An arginine on a helix is the landmark of this site on N-(5'-phosphoribosyl)anthranilate isomerase from Bacteroidales, an enzyme of tryptophan biosynthesis. Acidic, polar and aromatic residues share the helix, and several loops lie nearby. The binder is a nanobody (VHH) of 114 residues.

Target sequence: MNLLVKVCGMTDGENIRRVEELGVDFIGFVFYPRSPRFVYQMPDYLPRRARRIGVFVNETKETVLTYADRFELDYVQLHGKESPLYCQSLRKSHGLKVIKAFHLATPRNVAATEAYHGTCDYFLFESKTPQLGGTGRQFDWSLLHRYAGRTPFFLSGGLNAGSANAIRQFHHPQLAGIDLNSRFETTPGLKDVERLRGFLQELTQ

Starting nanobody: QVQLVESGGGLVQVGGSLRLSCVVSGSIPSLKDIGWYRQAPGKRREMVADIFSNGTQLYAGSVKGRFTISRDNAKKTSYLQMNNVKPEDTGVYYCRLGASKSYWGQGTQVTVSS

Predicted complex (target, then binder):
Amino acid sequence: MNLLVKVCGMTDGENIRRVEELGVDFIGFVFYPRSPRFVYQMPDYLPRRARRIGVFVNETKETVLTYADRFELDYVQLHGKESPLYCQSLRKSHGLKVIKAFHLATPRNVAATEAYHGTCDYFLFESKTPQLGGTGRQFDWSLLHRYAGRTPFFLSGGLNAGSANAIRQFHHPQLAGIDLNSRFETTPGLKDVERLRGFLQELTQ
Amino acid sequence: QVQLVESGGGLVQVGGSLRLSCVVSGSIPSLKDIGWYRQAPGKRREMVADIFSNGTQLYAGSVKGRFTISRDNAKKTSYLQMNNVKPEDTGVYYCRLGASKSYWGQGTQVTVSS
Repeated sequence: MNLLVKVCGMTDGENIRRVEELGVDFIGFVFYPRSPRFVYQMPDYLPRRARRIGVFVNETKETVLTYADRFELDYVQLHGKESPLYCQSLRKSHGLKVIKAFHLATPRNVAATEAYHGTCDYFLFESKTPQLGGTGRQFDWSLLHRYAGRTPFFLSGGLNAGSANAIRQFHHPQLAGIDLNSRFETTPGLKDVERLRGFLQELTQ
Repeated sequence: QVQLVESGGGLVQVGGSLRLSCVVSGSIPSLKDIGWYRQAPGKRREMVADIFSNGTQLYAGSVKGRFTISRDNAKKTSYLQMNNVKPEDTGVYYCRLGASKSYWGQGTQVTVSS
């Protein structure tokens, strides 16, 4: 199983370079001003091999396109209430690919993805990472099996260094990759390179 | 129909300061995302700073801590405050309105002398 690896929320050029050297597939930048990972300065190094993703929340198309031009983004990730029409119209712009994020907490949240069929290149599903409960480990990813669409997706939602076994045991025909962010940081916007290295090595075992 | 006019360029000594202005006129309802670029002789035009309609800012790493971009929506004007200028800041400074389809000013020359 060859999972794509997305590392999101990066801000610092040297940190970006070191993470890219691990062989990750995507590096993400957050362009939402209220995020502690918001990019307010152009990093002095941008990915040369990994694909570039810009993350937006309910932003105007004009501003999304401005960031895509400045950062030479390959993908835009829409993490708000952006409509299927908005997603589709962005895909027609300058060869951009579109990721639409969904928070999956209920079957209704899964059903909402149906309206986005054919409008996005990937989905990103934020679901609770499995954790130990009173009766042992629970797999909060059970809702993901309700997803019957054809759009491939990234698994997200608090993945951490202990998640490798749960990821290896999770099977879905549309699972394309994983999204790594806050649980792999030294501080917001700076990734712990050695923690990422160790996790990626464990994941491939 | 949309014109951008830069002003405030000129000769400035290393370590000095200069303030550039970009006035946008013509048939636009509001000042949109606007930025500053510069081009040194023989080099490609490069981004210096952007200020977005929501007020957030983005800077090139080469100018961080030295330059400040701002906007006055009522005057449809963007400003670039250049402090502690260096020889590598020499070039023609352009303002840019928009993204893929964008409007450019004619530029204003900044020359940093020792």

Every structure and every change in binding described here is computed, not measured. Residues are numbered sequentially along each chain, without an antibody numbering scheme. Each candidate makes its replacements in the incumbent, the best nanobody so far, and is compared with it.

## Candidate 1: position 50

The nanobody's Asp50, in CDR2, lies against that arginine, the target's Arg70, and forms a salt bridge with it. Relative to the incumbent, is the p.Asp50Glu variant predicted to be a tighter or a looser binder?

Result: Much looser, by prediction, so the starting design stays. No reliable binding pose emerges. Glutamate keeps the negative charge but carries it one methylene farther out, which suggests that the salt bridge needs the right reach as well as the right charge.

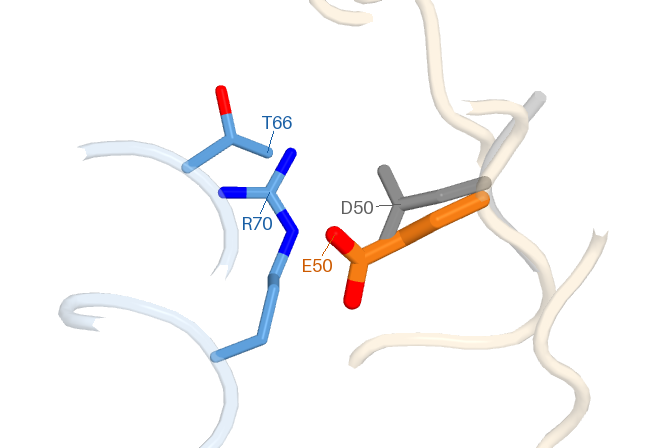
The p.Asp50Glu variant laid onto the incumbent's pose near target Thr66 and Arg70, with the old side chain gray, the new one orange and target residues blue. Here and below, any dashes link polar atoms that lie close in one sampled model; the text counts only contacts that most of the models share.

## Candidate 2: position 50 again

The same Asp50, paired with the target's Arg70, now becomes a small, neutral residue. Does p.Asp50Ala reduce the predicted affinity?

Result: Yes, predicted affinity falls sharply, and the replacement is dropped. The complex cannot be modelled with confidence. A methyl group offers the arginine neither charge nor hydrogen bonds, so the missing salt bridge is the likely cause.

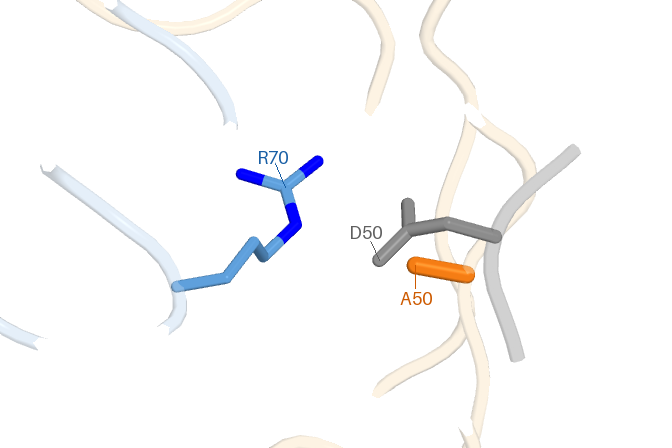
The p.Asp50Ala replacement beside target Arg70.

## Candidate 3: position 59

The nanobody's Tyr59, in CDR2, makes a backbone-to-backbone hydrogen bond with the target's Met42. Can you tell whether p.Tyr59Asp makes this a weaker binder in the prediction?

Result: Yes, a far weaker predicted binder, and the incumbent holds. Yet Asp59 keeps the backbone bond and adds one to the target's Tyr40. Elsewhere, the nanobody's Asn54 meets the target's Glu59, while its Asp33 lets go of the target's Thr63. These contacts do not explain so large a loss. Perhaps the tyrosine ring supports the nanobody's own structure.

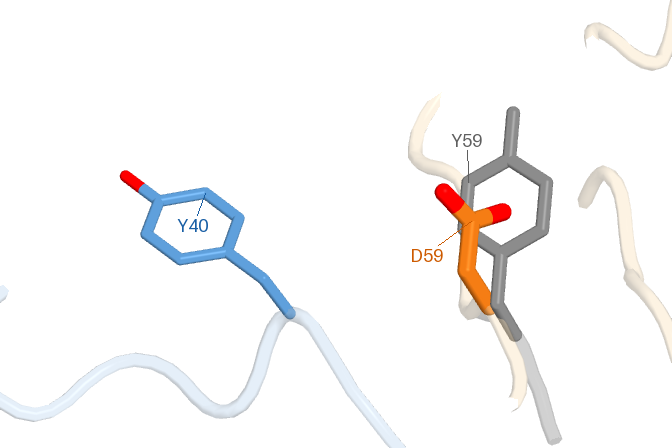
The p.Tyr59Asp replacement beside target Tyr40.

## Candidate 4: positions 32 and 53

Lys32, in CDR1, rests on the target's Glu62, and Ser53, in CDR2, only grazes the target's Thr63. Tighter or looser predicted binding after p.Lys32Tyr with p.Ser53Asp?

Result: Far looser in the prediction, with no dependable pose, and neither replacement is kept. The pair removes a positive charge and adds a negative one near the target's Glu59 and Glu62. Repulsion is plausible, as is crowding by the tyrosine, but the two replacements cannot be judged separately.

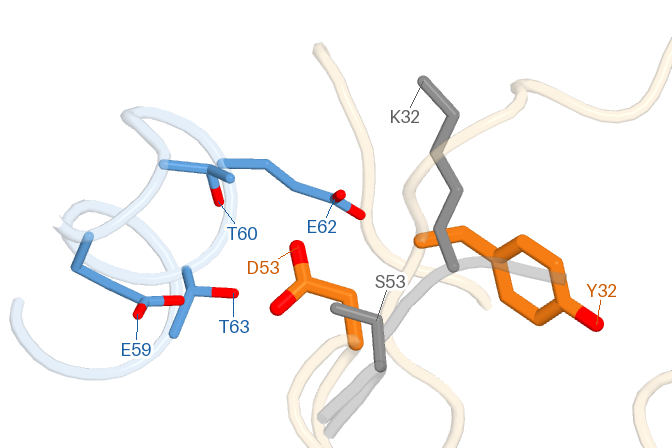
The p.Lys32Tyr and p.Ser53Asp variant laid onto the incumbent's pose, with target Glu59, Thr60, Glu62 and Thr63.

## Candidate 5: glycine at position 50

Here the nanobody's Asp50, the salt-bridge partner of the target's Arg70, gives way to a residue with no side chain. Is p.Asp50Gly expected to help or hurt?

Result: It hurts predicted binding badly and is discarded. Again the pose is uncertain. With glutamate, alanine and glycine all faring poorly, the simplest inference is that the arginine needs a carboxylate held at aspartate's distance from the backbone.

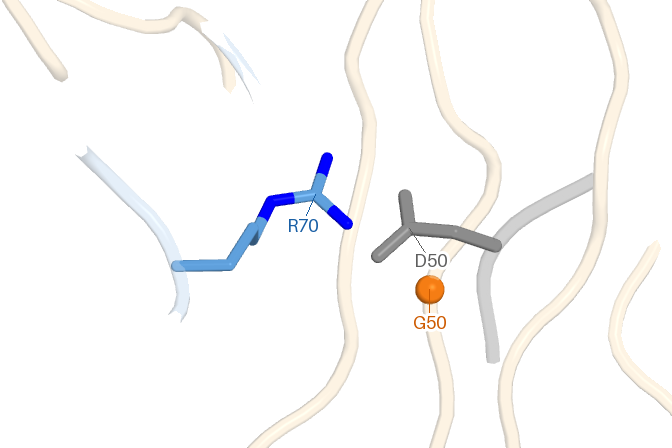
The p.Asp50Gly replacement beside target Arg70.

## Candidate 6: positions 32 and 96

The nanobody's Lys32 touches the target's Glu62. Its Arg96, in CDR3, forms a salt bridge with the target's Asp69 and also lies against the target's Arg70, despite their like charges. With p.Lys32Arg and p.Arg96Tyr, is the variant predicted to bind more tightly or more loosely than the incumbent?

Result: Much more loosely, as computed, so the incumbent stays. Arg32 still touches Glu62. Tyr96 lies against Arg70 and hydrogen-bonds to it, but the bridge to Asp69 is gone. That bridge may be worth more than relief from the like charge, although the replacement at position 32 could also contribute.

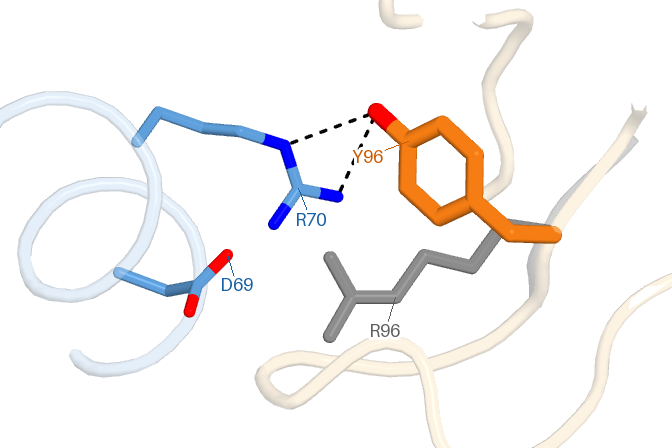
The p.Arg96Tyr replacement with target Asp69 and Arg70.

## Candidate 7: position 58

Leu58, in CDR2, nestles against the target's Gln41, Met42 and Phe71. Does p.Leu58Met lower the modelled affinity?

Result: Yes, modelled affinity drops steeply, and leucine is retained. Met58 reaches the same residues, though the nanobody's Thr56 loses touch with the target's Pro33. So small a change in contacts hardly accounts for the outcome. Branched leucine may fill this largely hydrophobic spot better than the more flexible methionine.

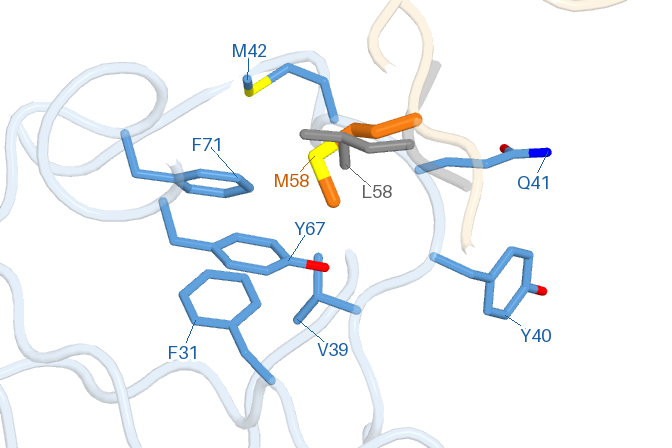
The p.Leu58Met replacement among target residues including Tyr40, Gln41, Met42 and Phe71.

## Candidate 8: position 98

Gly98, in CDR3, just brushes the target's Thr66 and Arg70. Would you expect p.Gly98Tyr to make the nanobody a weaker binder?

Result: Yes, a much weaker one by prediction, and it is set aside. No trustworthy pose is found. Light contact need not mean spare room: glycine may let the loop pass close to the helix, or bend in a way that a bulky residue resists.

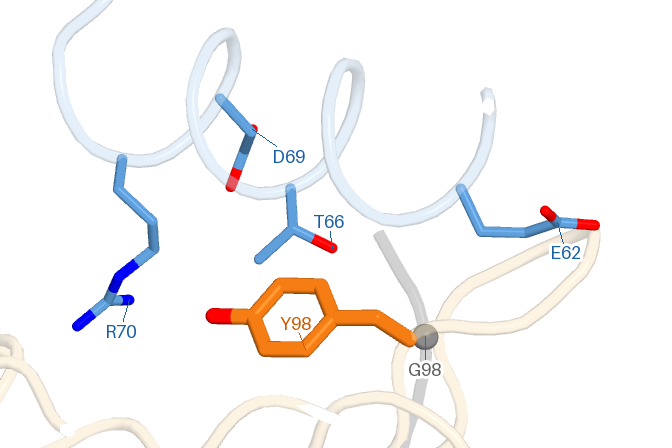
The p.Gly98Tyr replacement with target Glu62, Thr66, Asp69 and Arg70.

## Candidate 9: positions 55 and 100

Gly55, in CDR2, has no lasting contact with the target. Ser100, in CDR3, touches and hydrogen-bonds to the target's His94. Is binding computed to be tighter or looser after p.Gly55Asp with p.Ser100Asn?

Result: Tighter, as computed, and this candidate becomes the incumbent with both replacements. Asp55 makes no steady contact either, and Asn100 leaves His94 and only skims the target's Asp69. Elsewhere, the nanobody's Phe52 gains contact with the target's Arg70, and its Asn54 with the target's Glu59 and Thr63, while its Asp33 releases Thr63. A resettling of CDR2 may explain the gain, but neither replacement can be credited alone.

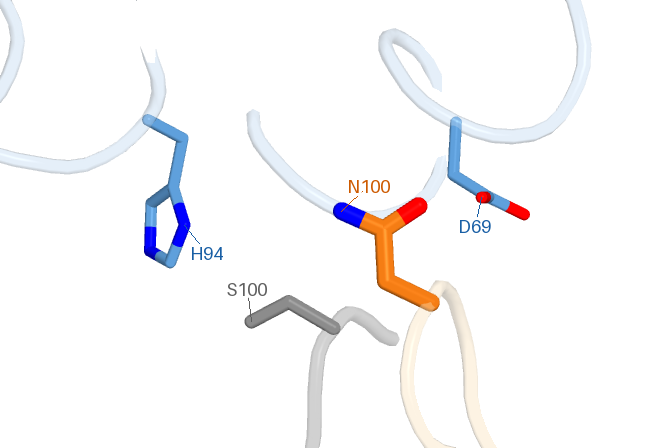
The p.Ser100Asn replacement with target Asp69 and His94.

## Candidate 10: positions 96 and 98

The nanobody's Arg96 bridges to the target's Asp69 and lies beside the target's Arg70. In the new incumbent, the backbone of Gly98 hydrogen-bonds to that same Arg70. Do p.Arg96Gln and p.Gly98Trp together help or hurt predicted binding?

Result: They hurt the prediction greatly, and both are dropped. The model settles on no convincing pose. Glutamine cannot form the salt bridge, and tryptophan puts bulk where tyrosine has already fared poorly. Either could be responsible.

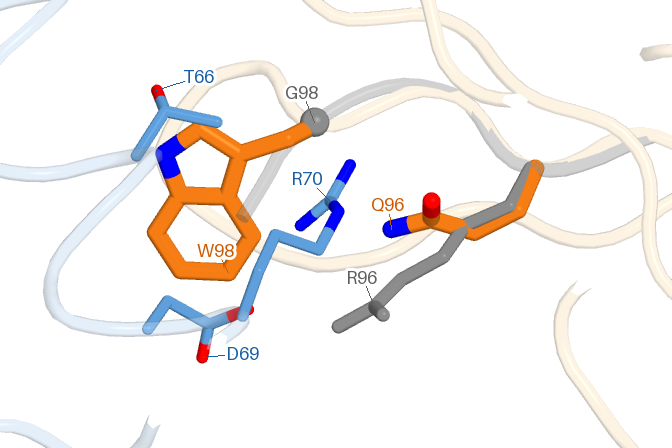
The p.Arg96Gln and p.Gly98Trp variant laid onto the incumbent's pose, with target Thr66, Asp69 and Arg70.

## Candidate 11: position 56

Thr56, in CDR2, sits against the target's Pro33 and Phe38 and hydrogen-bonds to the target's Tyr67. Compared with the incumbent, is the p.Thr56Asn variant modelled as a tighter or a looser binder?

Result: Neither; predicted affinity is about the same, so threonine stays. Asn56 keeps the Phe38 contact and the bond to Tyr67 but gives up Pro33. Either small polar residue seems able to do the job, and the proline contact appears dispensable.

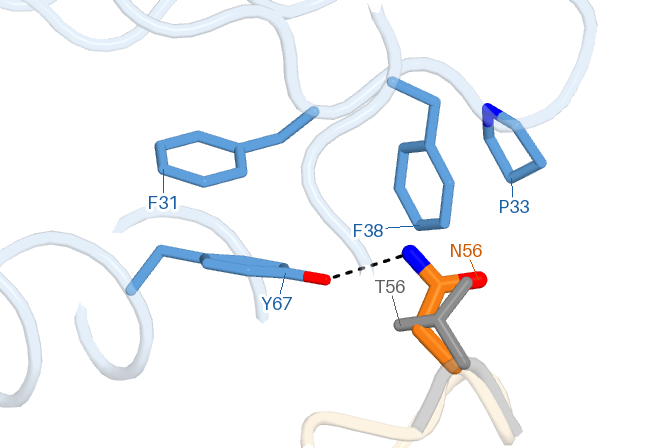
The p.Thr56Asn replacement with target Phe31, Pro33, Phe38 and Tyr67.

## Candidate 12: position 100

Asn100, in CDR3, has only a glancing contact with the target's Asp69. Does p.Asn100Lys reduce the computed affinity?

Result: No, computed affinity increases, and Lys100 is carried into a new incumbent. The lysine rests on the target's His94. Its long side chain probably supplies useful packing there. Its positive charge may also suit the nearby Asp69, though no salt bridge appears.

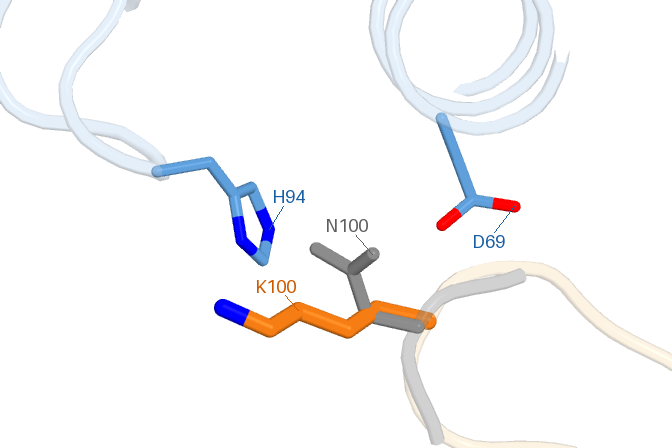
The p.Asn100Lys replacement with target Asp69 and His94.

## Candidate 13: positions 52 and 96

Phe52, in CDR2, lies across the target's Thr66, Tyr67 and Arg70. The nanobody's Arg96 still pairs with the target's Asp69 next to Arg70. Can you say whether p.Phe52Leu with p.Arg96Tyr gives a weaker predicted binder?

Result: Yes, far weaker in the prediction, and the incumbent is unchanged. No confident placement on the target results. Leucine lacks the flat ring that covers the helix, and tyrosine forfeits the charge pair. Every candidate that replaces Arg96 fares poorly, but each carries a second replacement, so the case for arginine is indirect.

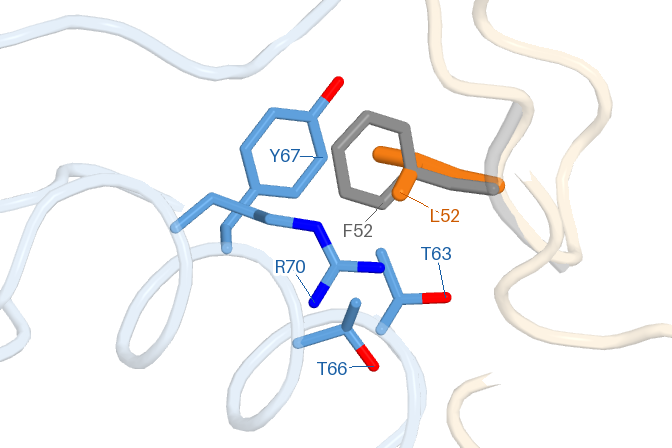
The p.Phe52Leu replacement laid onto the incumbent's pose, with target Thr63, Thr66, Tyr67 and Arg70.

## Candidate 14: position 33

Asp33, in CDR1, touches and hydrogen-bonds to the target's Thr66, with its negative charge close to the target's Glu62. Tighter or looser modelled binding after p.Asp33Ala?

Result: Tighter in the model, and this becomes the incumbent. Ala33 still sits against Thr66, without the hydrogen bond or the like-charge encounter. Removing the repulsion, and perhaps the cost of stripping water from a carboxylate, seems to outweigh the lost bond.

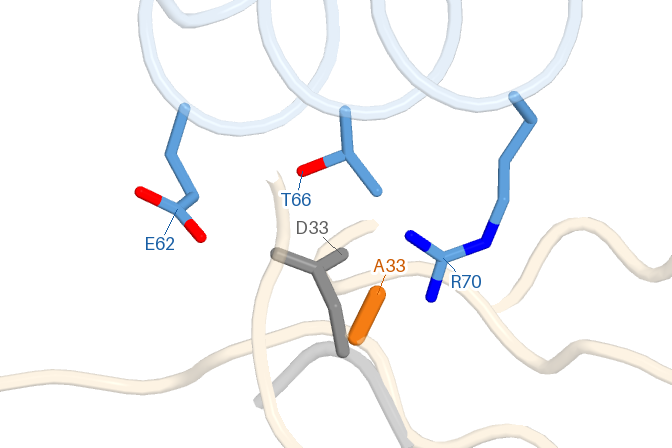
The p.Asp33Ala replacement with target Glu62, Thr66 and Arg70.

## Candidate 15: position 52

The ring of the nanobody's Phe52 covers the target's Thr66, Tyr67 and Arg70, and this replacement adds only a hydroxyl. Is p.Phe52Tyr predicted to help or hurt?

Result: It is predicted to hurt a great deal, so phenylalanine remains. Tyr52 keeps Thr66 and Tyr67 but loses Arg70. The hydroxyl may find neither room nor a partner, pushing the ring off the arginine.

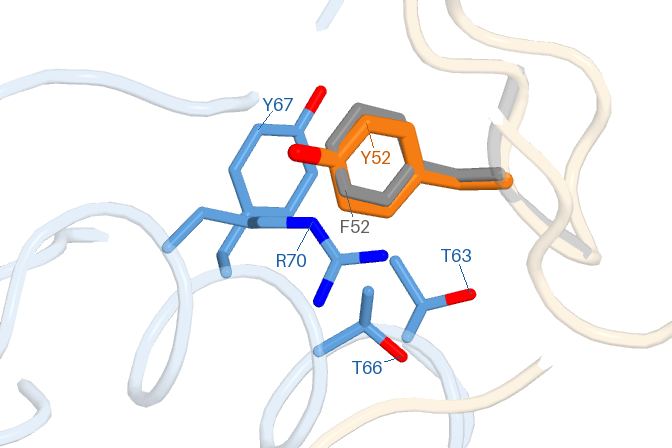
The p.Phe52Tyr replacement with target Thr63, Thr66, Tyr67 and Arg70.

## Candidate 16: positions 52 and 58

The nanobody's Phe52 lies on the target's Thr66, Tyr67 and Arg70, while its Leu58 now meets the target's Tyr40, Gln41, Met42 and Phe71. Next to the incumbent, is the variant with p.Phe52Asn and p.Leu58Asp predicted to bind more tightly or more loosely?

Result: Far more loosely, by prediction, and both replacements are rejected. The model offers no credible pose. Two hydrophobic side chains become polar, one of them charged, which probably undoes the packing, though their separate shares are unknown.

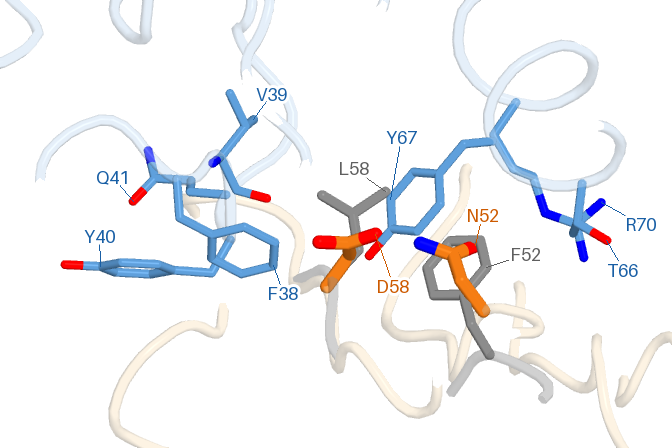
The p.Phe52Asn and p.Leu58Asp variant laid onto the incumbent's pose, with target residues including Tyr40, Gln41, Thr66, Tyr67 and Arg70.

## What the predictions favor

The best design is candidate 14, which differs from the start by p.Asp33Ala, p.Gly55Asp and p.Ser100Lys. It is predicted to bind far better than the starting nanobody, and its interface is modelled with confidence.

Final nanobody: QVQLVESGGGLVQVGGSLRLSCVVSGSIPSLKAIGWYRQAPGKRREMVADIFSNDTQLYAGSVKGRFTISRDNAKKTSYLQMNNVKPEDTGVYYCRLGAKKSYWGQGTQVTVSS

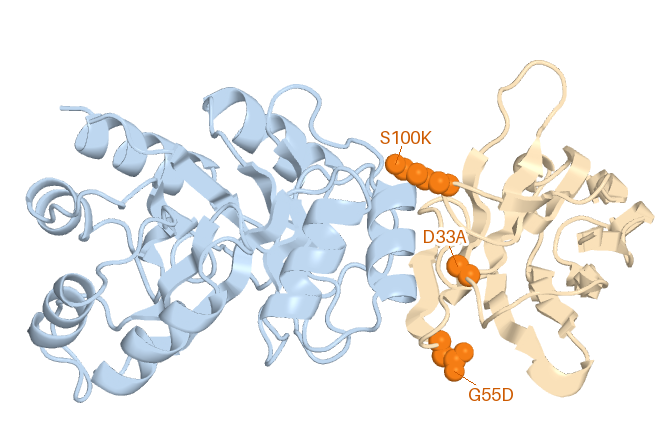
The whole final complex, with the target pale blue, the nanobody pale orange and the side chains that differ from the start as orange spheres.

The predictions favor a binder built around the target's Arg70: aspartate at position 50 for the salt bridge, phenylalanine at 52 across the helix, and glycine at 98, whose backbone bonds to the arginine. Arginine at 96, paired with the target's Asp69, also appears worth keeping, though it is never replaced alone.

Toward the target's loop from Tyr40 to Met42, they favor leucine at 58 and tyrosine at 59, even though the latter makes contact through its backbone. Position 56 accepts threonine or asparagine as a partner for the target's Tyr67. The gains come at the edges, with small, neutral alanine at 33 near the target's Glu62 and lysine at 100 against the target's His94. Aspartate at 55 is carried along, its own value unknown.

The predictions argue against an acid at 33, an aromatic ring at 98, and polar residues at 52 and 58 together. They also warn against assuming that similar residues are interchangeable in the core: glutamate at 50, tyrosine at 52 and methionine at 58 each bring a large loss in predicted binding.